# Changing a nanobody against a Streptomycetaceae serine protease inhibitor

The target was a serine protease inhibitor from the Streptomycetaceae, possibly one domain of a larger protein.

Target sequence: MTDDDDFDLASLRSWPHLVGVDVDEARAVIEAEDPDLHVGPVPTDHDVTCDFWPDRVWLWFDPDTRLVSQTPRVG

The site was mostly loop. It took in the acidic N-terminal stretch around Asp5 to Leu9, a patch at Pro16, Val19 and Gly20, the loops from Thr44 to Cys50 and from Ser69 to Arg73, and Trp60 on a strand. The binder was a 119-residue nanobody, numbered here sequentially rather than by an antibody scheme.

Starting nanobody: QVQLAETGGGLVQPGGARTLSCAASESVSSIIEMGWYRQAPGKPRELVAEITRGGSTLYGDSLKGRFTISRDNAANTVNLQMNNLAPEDTALYYCNALSRSGGTMSLYWGQGTQVTVSS

Predicted structure:
């Protein structure tokens, strides 16, 4: 994401139904839907680079429970 | 470091309404997205609503039509208007924020505010 992103949430592919799902299971679901996506699990206490990639999905998860904590989305 | 403070929880009768608020400790210019999530006992966390700086929204599938998210950029707050509440809406409601600083992006969570819907 750039500093001035007023991105449209509806225009980016997302997986809201994976919130609360185990991170490894959620990754497998996304990869099965589209094997060309680069899914990157990220513990919620880590930071990621603030750039945009049309084939990347950051998969935020709680490191204690290992459950997806935020809606996964392309970017 | 962004700190988030949720307010507005409490006991509500079925059919009632409630507004939750989440205030961010830092300038809105660094916060690109805020949202509400909820978790009922014994159930996984689920999306309630998200909103960007520009006002683009996304709602959880089971919540359409009853809940409205809005953002007051001048006050660094996001609000969740909840209408026609039912016992299944009983949960701990969490605010989160996606903040951009120094070329990196970080996710912050509030401590949660409890909403209990009972007769």
């Amino acid at each position: 994401m750039t500093d001035d992103d007023d991105f449209d949430l509806a225009s980016l592919r997302s997986w809201p139904h994976l919130v609360g799902v185990d991170v490894d299971e959620a990754r497998a679901v996304i990869e099965a839907e589209d094997p060309d996506l680069h899914v990157g699990p990220v513990p919620t206490d880590h930071d990621v680079t603030c750039d945009f990639w049309p084939d990347r999905v950051w998969l935020w998860f709680d490191p204690d429970t290992r459950l997806v904590s935020q809606t996964p989305r392309v970017g | 470091q962004v700190q988030l403070a949720e307010t507005g929880g409490g006991l509500v009768q079925p059919g009632g309404a409630r507004t939750l608020s989440c205030a961010a400790s830092e300038s809105v210019s660094s916060i690109i997205e805020m949202g509400w999530y909820r978790q009922a006992p014994g159930k996984p966390r689920e999306l309630v609503a998200e909103i960007t700086r520009g006002g683009s929204t996304l709602y959880g599938d089971s919540l359409k039509g009853r809940f409205t998210i809005s953002r007051d950029n001048a006050a660094n707050t996001v609000n969740l208007q909840m209408n026609n509440l039912a016992p299944e809406d009983t949960a701990l409601y969490y605010c989160n924020a996606l903040s951009r600083s120094g070329g990196t992006m970080s996710l912050y969570w509030g401590q949660g505010t409890q909403v209990t819907v009972s007769s």

All the structures and binding effects described here were computed, not measured.

## Round 1: G103N

Gly103, in the nanobody's CDR3, made a backbone-to-backbone hydrogen bond with the target's Cys50. Replacing it with asparagine increased predicted affinity, and the variant became the running best. Asn103 kept that bond and added no contacts. A residue less flexible than glycine may have steadied the loop.

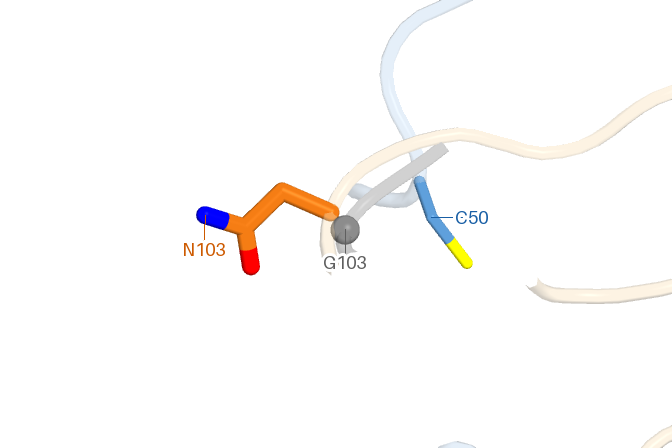
G103N beside Cys50, with the old side chain gray, the new one orange and target residues blue. In every panel, a dashed line is a polar contact in that particular model; the text counts only contacts that most of the models share.

## Round 2: L107Y

Further along CDR3, Leu107 rested against the target's Trp60 and Gln70. With tyrosine there, predicted affinity fell sharply, and the change was dropped. The variant could not be placed reliably on the target, so there were no contacts to explain the loss.

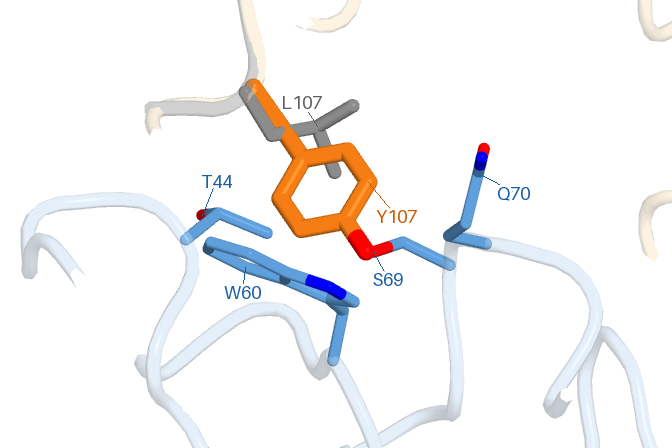
L107Y superposed on the earlier design's pose, near target Trp60, Ser69 and Gln70.

## Round 3: R53Y and N96L

Arg53 in CDR2 had no consistent partner at this stage, while Asn96 in CDR3 hydrogen-bonded to the target's Gln70. The pair of changes caused a large decrease in predicted affinity, and neither was kept. Again the binding mode was uncertain. Leucine's side chain cannot make the asparagine's hydrogen bond, a plausible cost, but the changes were not tested separately.

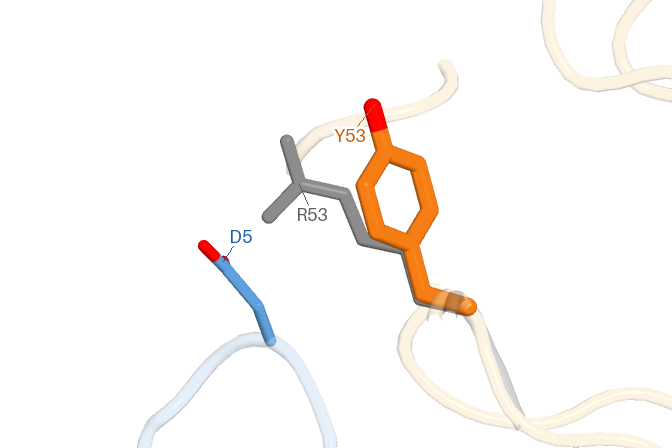
R53Y overlaid on the earlier design's pose, near target Asp5.

## Round 4: M105W

Met105 in CDR3 paired its backbone with the target's Val48 and lay against Val48 and Cys50. Predicted affinity decreased steeply with tryptophan, so methionine stayed. Trp105 preserved those interactions, and the nanobody's Ile32 and Thr104 even gained packing, so the contacts do not account for the result. Perhaps a rigid indole fitted less comfortably than a pliable methionine.

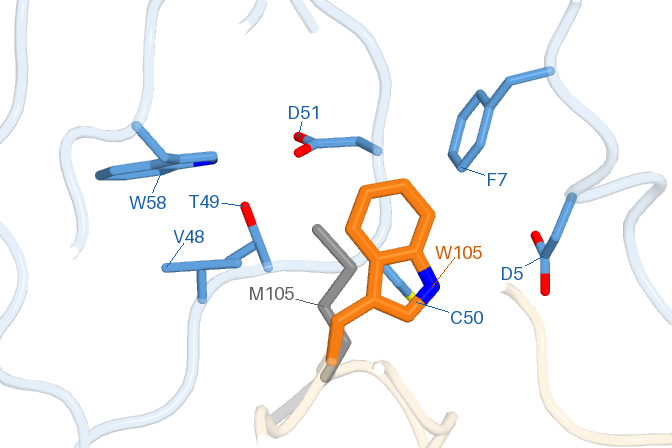
M105W among target residues including Phe7, Val48, Cys50 and Trp58.

## Round 5: T104Y and L107Y

In CDR3, Thr104 only grazed the target from Asp47 to Cys50, and Leu107 still lay on Trp60 and Gln70. Making both tyrosine raised predicted affinity and gave a new running best.

Tyr104 packed against the target's Asp47 and Thr49, while Tyr107 took over the leucine's partners. The nanobody's Arg45 and Ser106 gained hydrogen bonds to the target backbone at Ser69 and His46, respectively, and Ser106 now packed on Asp47. Since L107Y alone had fared badly on the same background, Tyr104 probably made the difference, perhaps by seating CDR3 more firmly, though it was never tried alone.

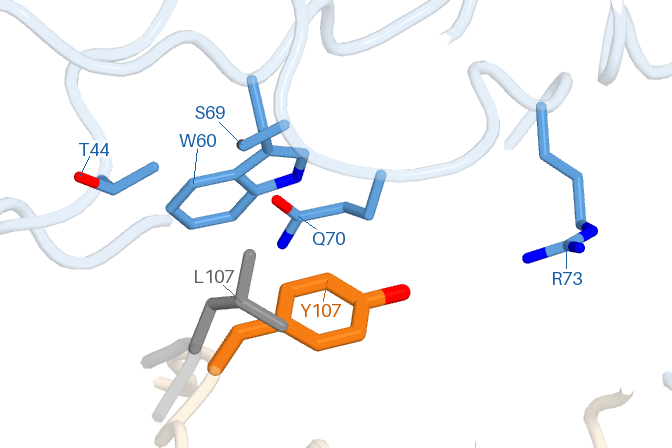
L107Y with target Thr44, Trp60, Ser69, Gln70 and Arg73.

## Round 6: S106R

Ser106 in CDR3 hydrogen-bonded to the backbone of the target's His46 and touched Asp47. Arginine increased predicted affinity, and this design became the running best.

Arg106 bonded to the backbone of Asp45 and packed along Asp45 and Asp47. The nanobody's Trp109 gained a hydrogen bond to target Thr44, while its Glu33 lost a salt bridge to target Arg73. A long, positive side chain likely suited this acidic loop, although Arg106 formed no salt bridge in this model.

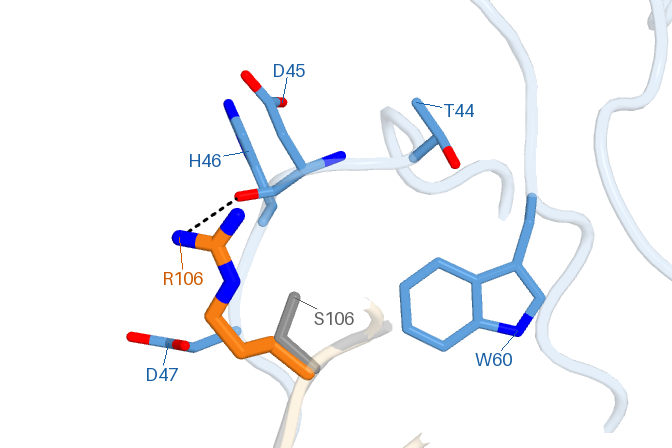
S106R beside the target loop from Thr44 to Asp47, with Trp60.

## Round 7: R53K

By now Arg53 in CDR2 packed on the target's Asp5 and formed a salt bridge with it. Lysine left predicted affinity essentially unchanged and was not adopted. It kept the salt bridge without the packing, suggesting that the packing mattered little.

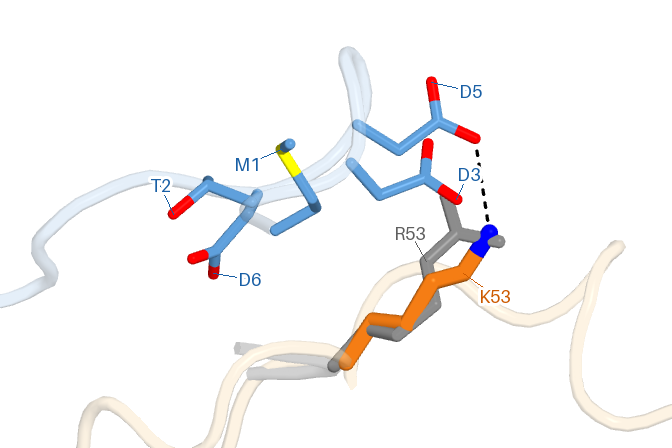
R53K near target Asp3, Asp5 and Asp6.

## Round 8: E50Y

Glu50 in CDR2 hydrogen-bonded to the target's Thr71 and made a salt bridge with Arg73. Predicted affinity decreased with tyrosine, and the glutamate was retained.

Tyr50 could hydrogen-bond to Arg73, but the charge pairing and the Thr71 bond were gone, which probably explains the loss. The nanobody's Ile32 also left target Asp5 and Phe7, and its Arg45 let go of Ser69. Glu33 regained its bridge to Arg73, apparently without compensating.

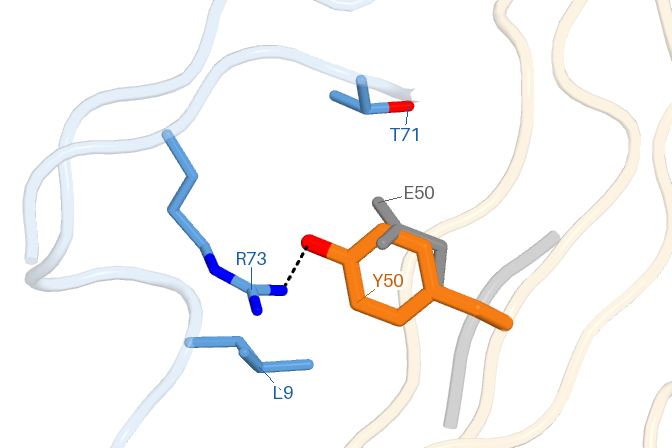
E50Y with target Leu9, Thr71 and Arg73.

## Round 9: I32L

Ile32 in CDR1 leaned on the target's Asp5 and Phe7. Swapping it for leucine made no appreciable difference to predicted affinity, and the running best stood. Leu32 touched only Asp5, and the nanobody's Arg100 lost its salt bridge to that residue, so these contacts seemed dispensable.

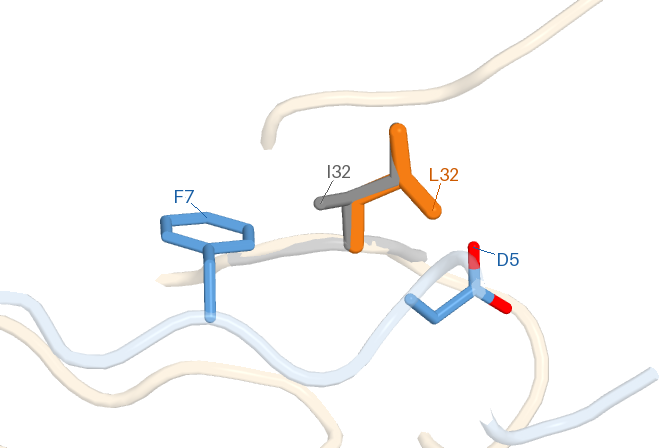
I32L next to target Asp5 and Phe7.

## Round 10: I32K and Y107L

This round combined a lysine in place of Ile32, which touched target Asp5 and Phe7, with a return to leucine at Tyr107, which covered target Trp60 and Gln70. Predicted affinity went down, and both changes were discarded.

Lys32 touched Phe7 but did not pair with Asp5, and Leu107 kept the tyrosine's partners. The nanobody's Arg45 lost its bond to Ser69 and Arg100 its bridge to Asp5, while Arg106 traded packing on Asp47 for a salt bridge. Either a charge beside Phe7 or the smaller residue on Trp60 could have been responsible.

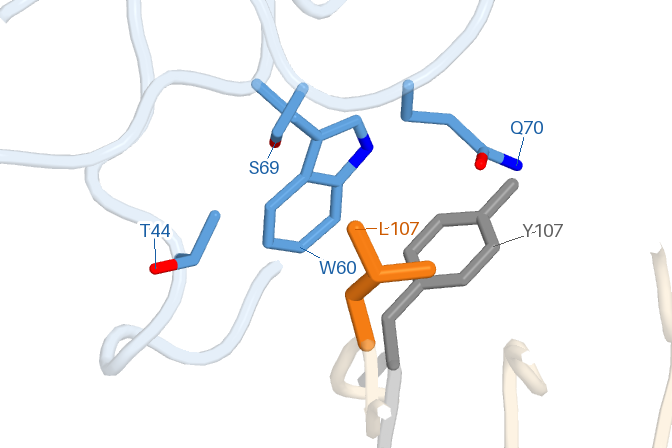
Y107L with target Thr44, Trp60, Ser69 and Gln70.

## Round 11: R106Y

Arg106 in CDR3 lay along the target's Asp45 and Asp47, bonded to the Asp45 backbone. Tyrosine brought a large drop in predicted affinity, so arginine remained. Tyr106 kept those contacts and added His46, which points to the missing positive charge as a likely cause. Across the interface, the nanobody's Ile32 and Thr52 also came away from target Phe7.

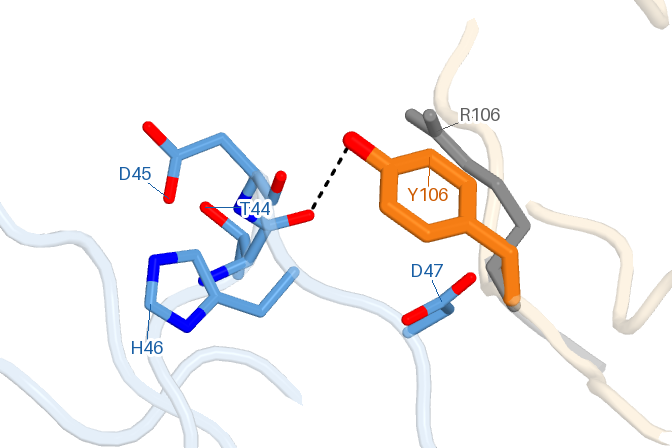
R106Y against target Thr44, Asp45, His46 and Asp47.

## Round 12: E50W

Tryptophan was next to replace Glu50, the CDR2 partner of target Thr71 and Arg73. Predicted affinity decreased greatly, and the change was set aside. Trp50 packed on the target's Leu9 and bonded to neither polar residue, while the nanobody's Ile32 and Arg45 lost contacts as in round 8. The two aromatics together suggest that this position needed a compact acid, and that the more polar bonding was lost, the greater the cost.

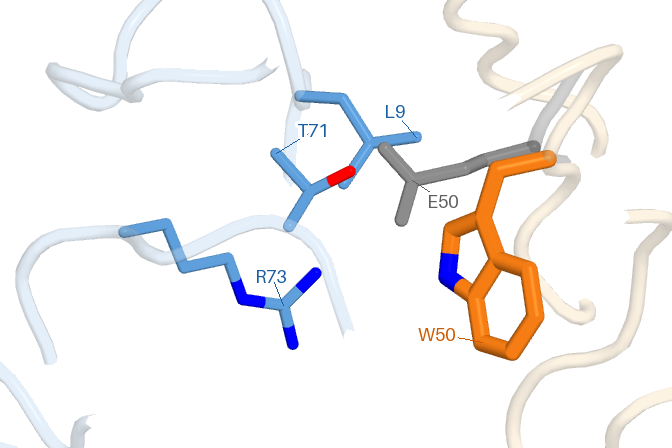
E50W among target Leu9, Thr71 and Arg73.

## Round 13: R53V

Valine replaced Arg53 in CDR2, which had been packed against and salt-bridged to the target's Asp5. Predicted affinity held about level, and the running best was unchanged. Val53 touched Asp6 instead. The bridge therefore seemed to contribute little, as is common for exposed ion pairs, which casts more suspicion on N96L in round 3.

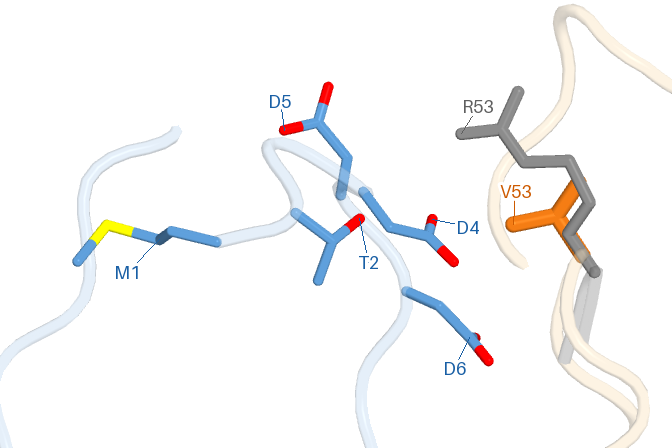
R53V near target Asp4, Asp5 and Asp6.

## Round 14: T57I

Thr57 in CDR2 just brushed the target's Leu9. With isoleucine, predicted affinity stayed about the same, and threonine was kept. Ile57 came no nearer to real packing, so its hydrophobicity probably went unused. The nanobody's Glu33 and Tyr107 picked up polar contacts with target Arg73, to no evident benefit.

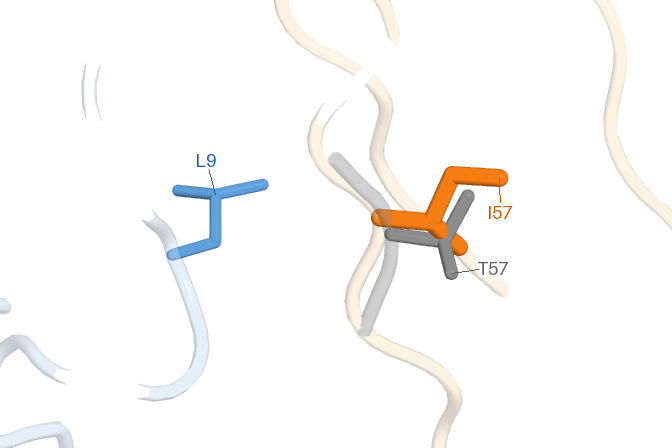
T57I near target Leu9.

## Round 15: T52N and R106H

Thr52 in CDR2 packed on the target's Phe7 and Leu9, and Arg106 in CDR3 held Asp45 and Asp47. Changing them together lowered predicted affinity, and neither change went forward.

Asn52 exchanged packing on Phe7 for a hydrogen bond to its backbone, and the nanobody's Ile32 and Leu58 lost Phe7 and Leu9, respectively. His106 packed on Asp45 and His46 and bonded to Asp47 instead of the Asp45 backbone. Weaker hydrophobic packing and a mostly neutral histidine are both plausible causes.

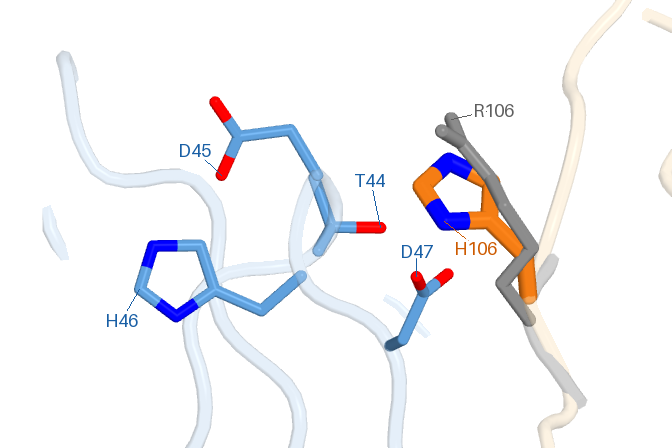
R106H beside target Thr44, Asp45, His46 and Asp47.

## Round 16: I51R and S56R

Both positions were in CDR2. Ile51 scarcely reached the target's Leu9, whereas Ser56 packed on Asp8 and hydrogen-bonded to it and to the Leu9 backbone. The double arginine decreased predicted affinity and was not kept.

Arg51 remained peripheral, and Arg56 touched Asp8 without hydrogen bonds or a salt bridge. The nanobody's Ile32, Thr52 and Gly54 also lost contacts with target Asp5, Phe7 and Asp6, respectively. Losing the serine's close bonding may have loosened this stretch, though I51R could equally have disturbed the CDR.

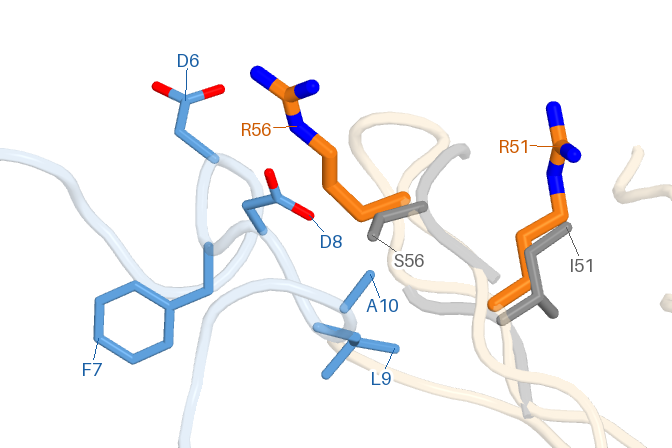
S56R and I51R alongside the target stretch from Asp6 to Ala10.

## Round 17: L58F

Leu58 in CDR2 sat against the target's Leu9. Predicted affinity was little altered by phenylalanine, so leucine stayed. The ring extended to Ala10 and Pro16, but the nanobody's Ile32 lost Phe7 and its Ser56 lost packing on Asp8. The gains and losses may have cancelled.

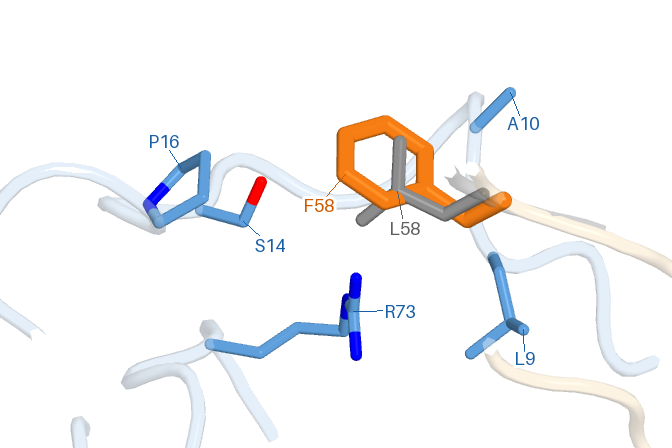
L58F with target Leu9, Ala10, Ser14, Pro16 and Arg73.

## What this target wants from a binder

The best design overall came from round 6 and carried G103N, T104Y, S106R and L107Y, all in CDR3. Its interface was confidently modelled, and its predicted affinity was far above that of the start.

Final nanobody: QVQLAETGGGLVQPGGARTLSCAASESVSSIIEMGWYRQAPGKPRELVAEITRGGSTLYGDSLKGRFTISRDNAANTVNLQMNNLAPEDTALYYCNALSRSGNYMRYYWGQGTQVTVSS

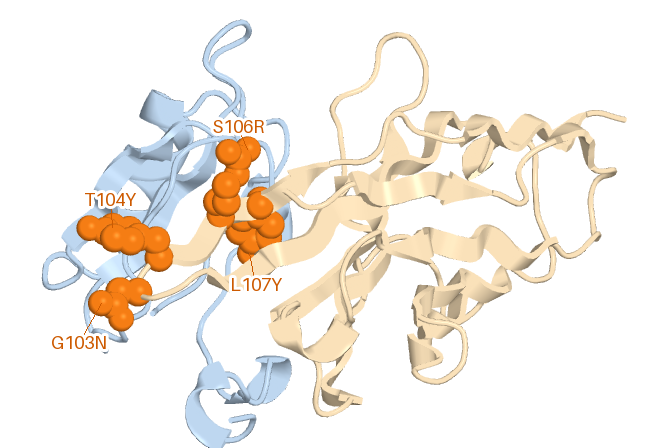
The final complex, with the target pale blue, the nanobody pale orange and the side chains that differ from the start as orange spheres.

The predictions favor a CDR3 that follows the target's Asp45 to Cys50 loop. On the nanobody, that means Asn103 and a flexible Met105 pairing backbone to backbone, Tyr104 over Asp47 and Thr49, and a long, positive residue at 106 beside the aspartates. Tyr107 on Trp60 and Gln70 was favored only in the company of Tyr104.

In CDR2, the predictions favor an acid at 50 facing the target's Thr71 and Arg73. More tentatively, since they were changed only in pairs, they favor keeping Thr52 on Phe7 and Leu9, Ser56 on Asp8, and CDR3's Asn96, which bonded to Gln70. Framework residues Tyr37, Pro44, Arg45, Leu47 and Trp109 also met the target but were never varied. Positions 32, 53, 57 and 58 accepted single changes without predicted gain.

The changes to avoid, on these predictions, are aromatics at 50, tryptophan at 105 and tyrosine at 106. Extra contacts alone did not ensure higher predicted affinity, and neither did placing a positive residue near a target aspartate.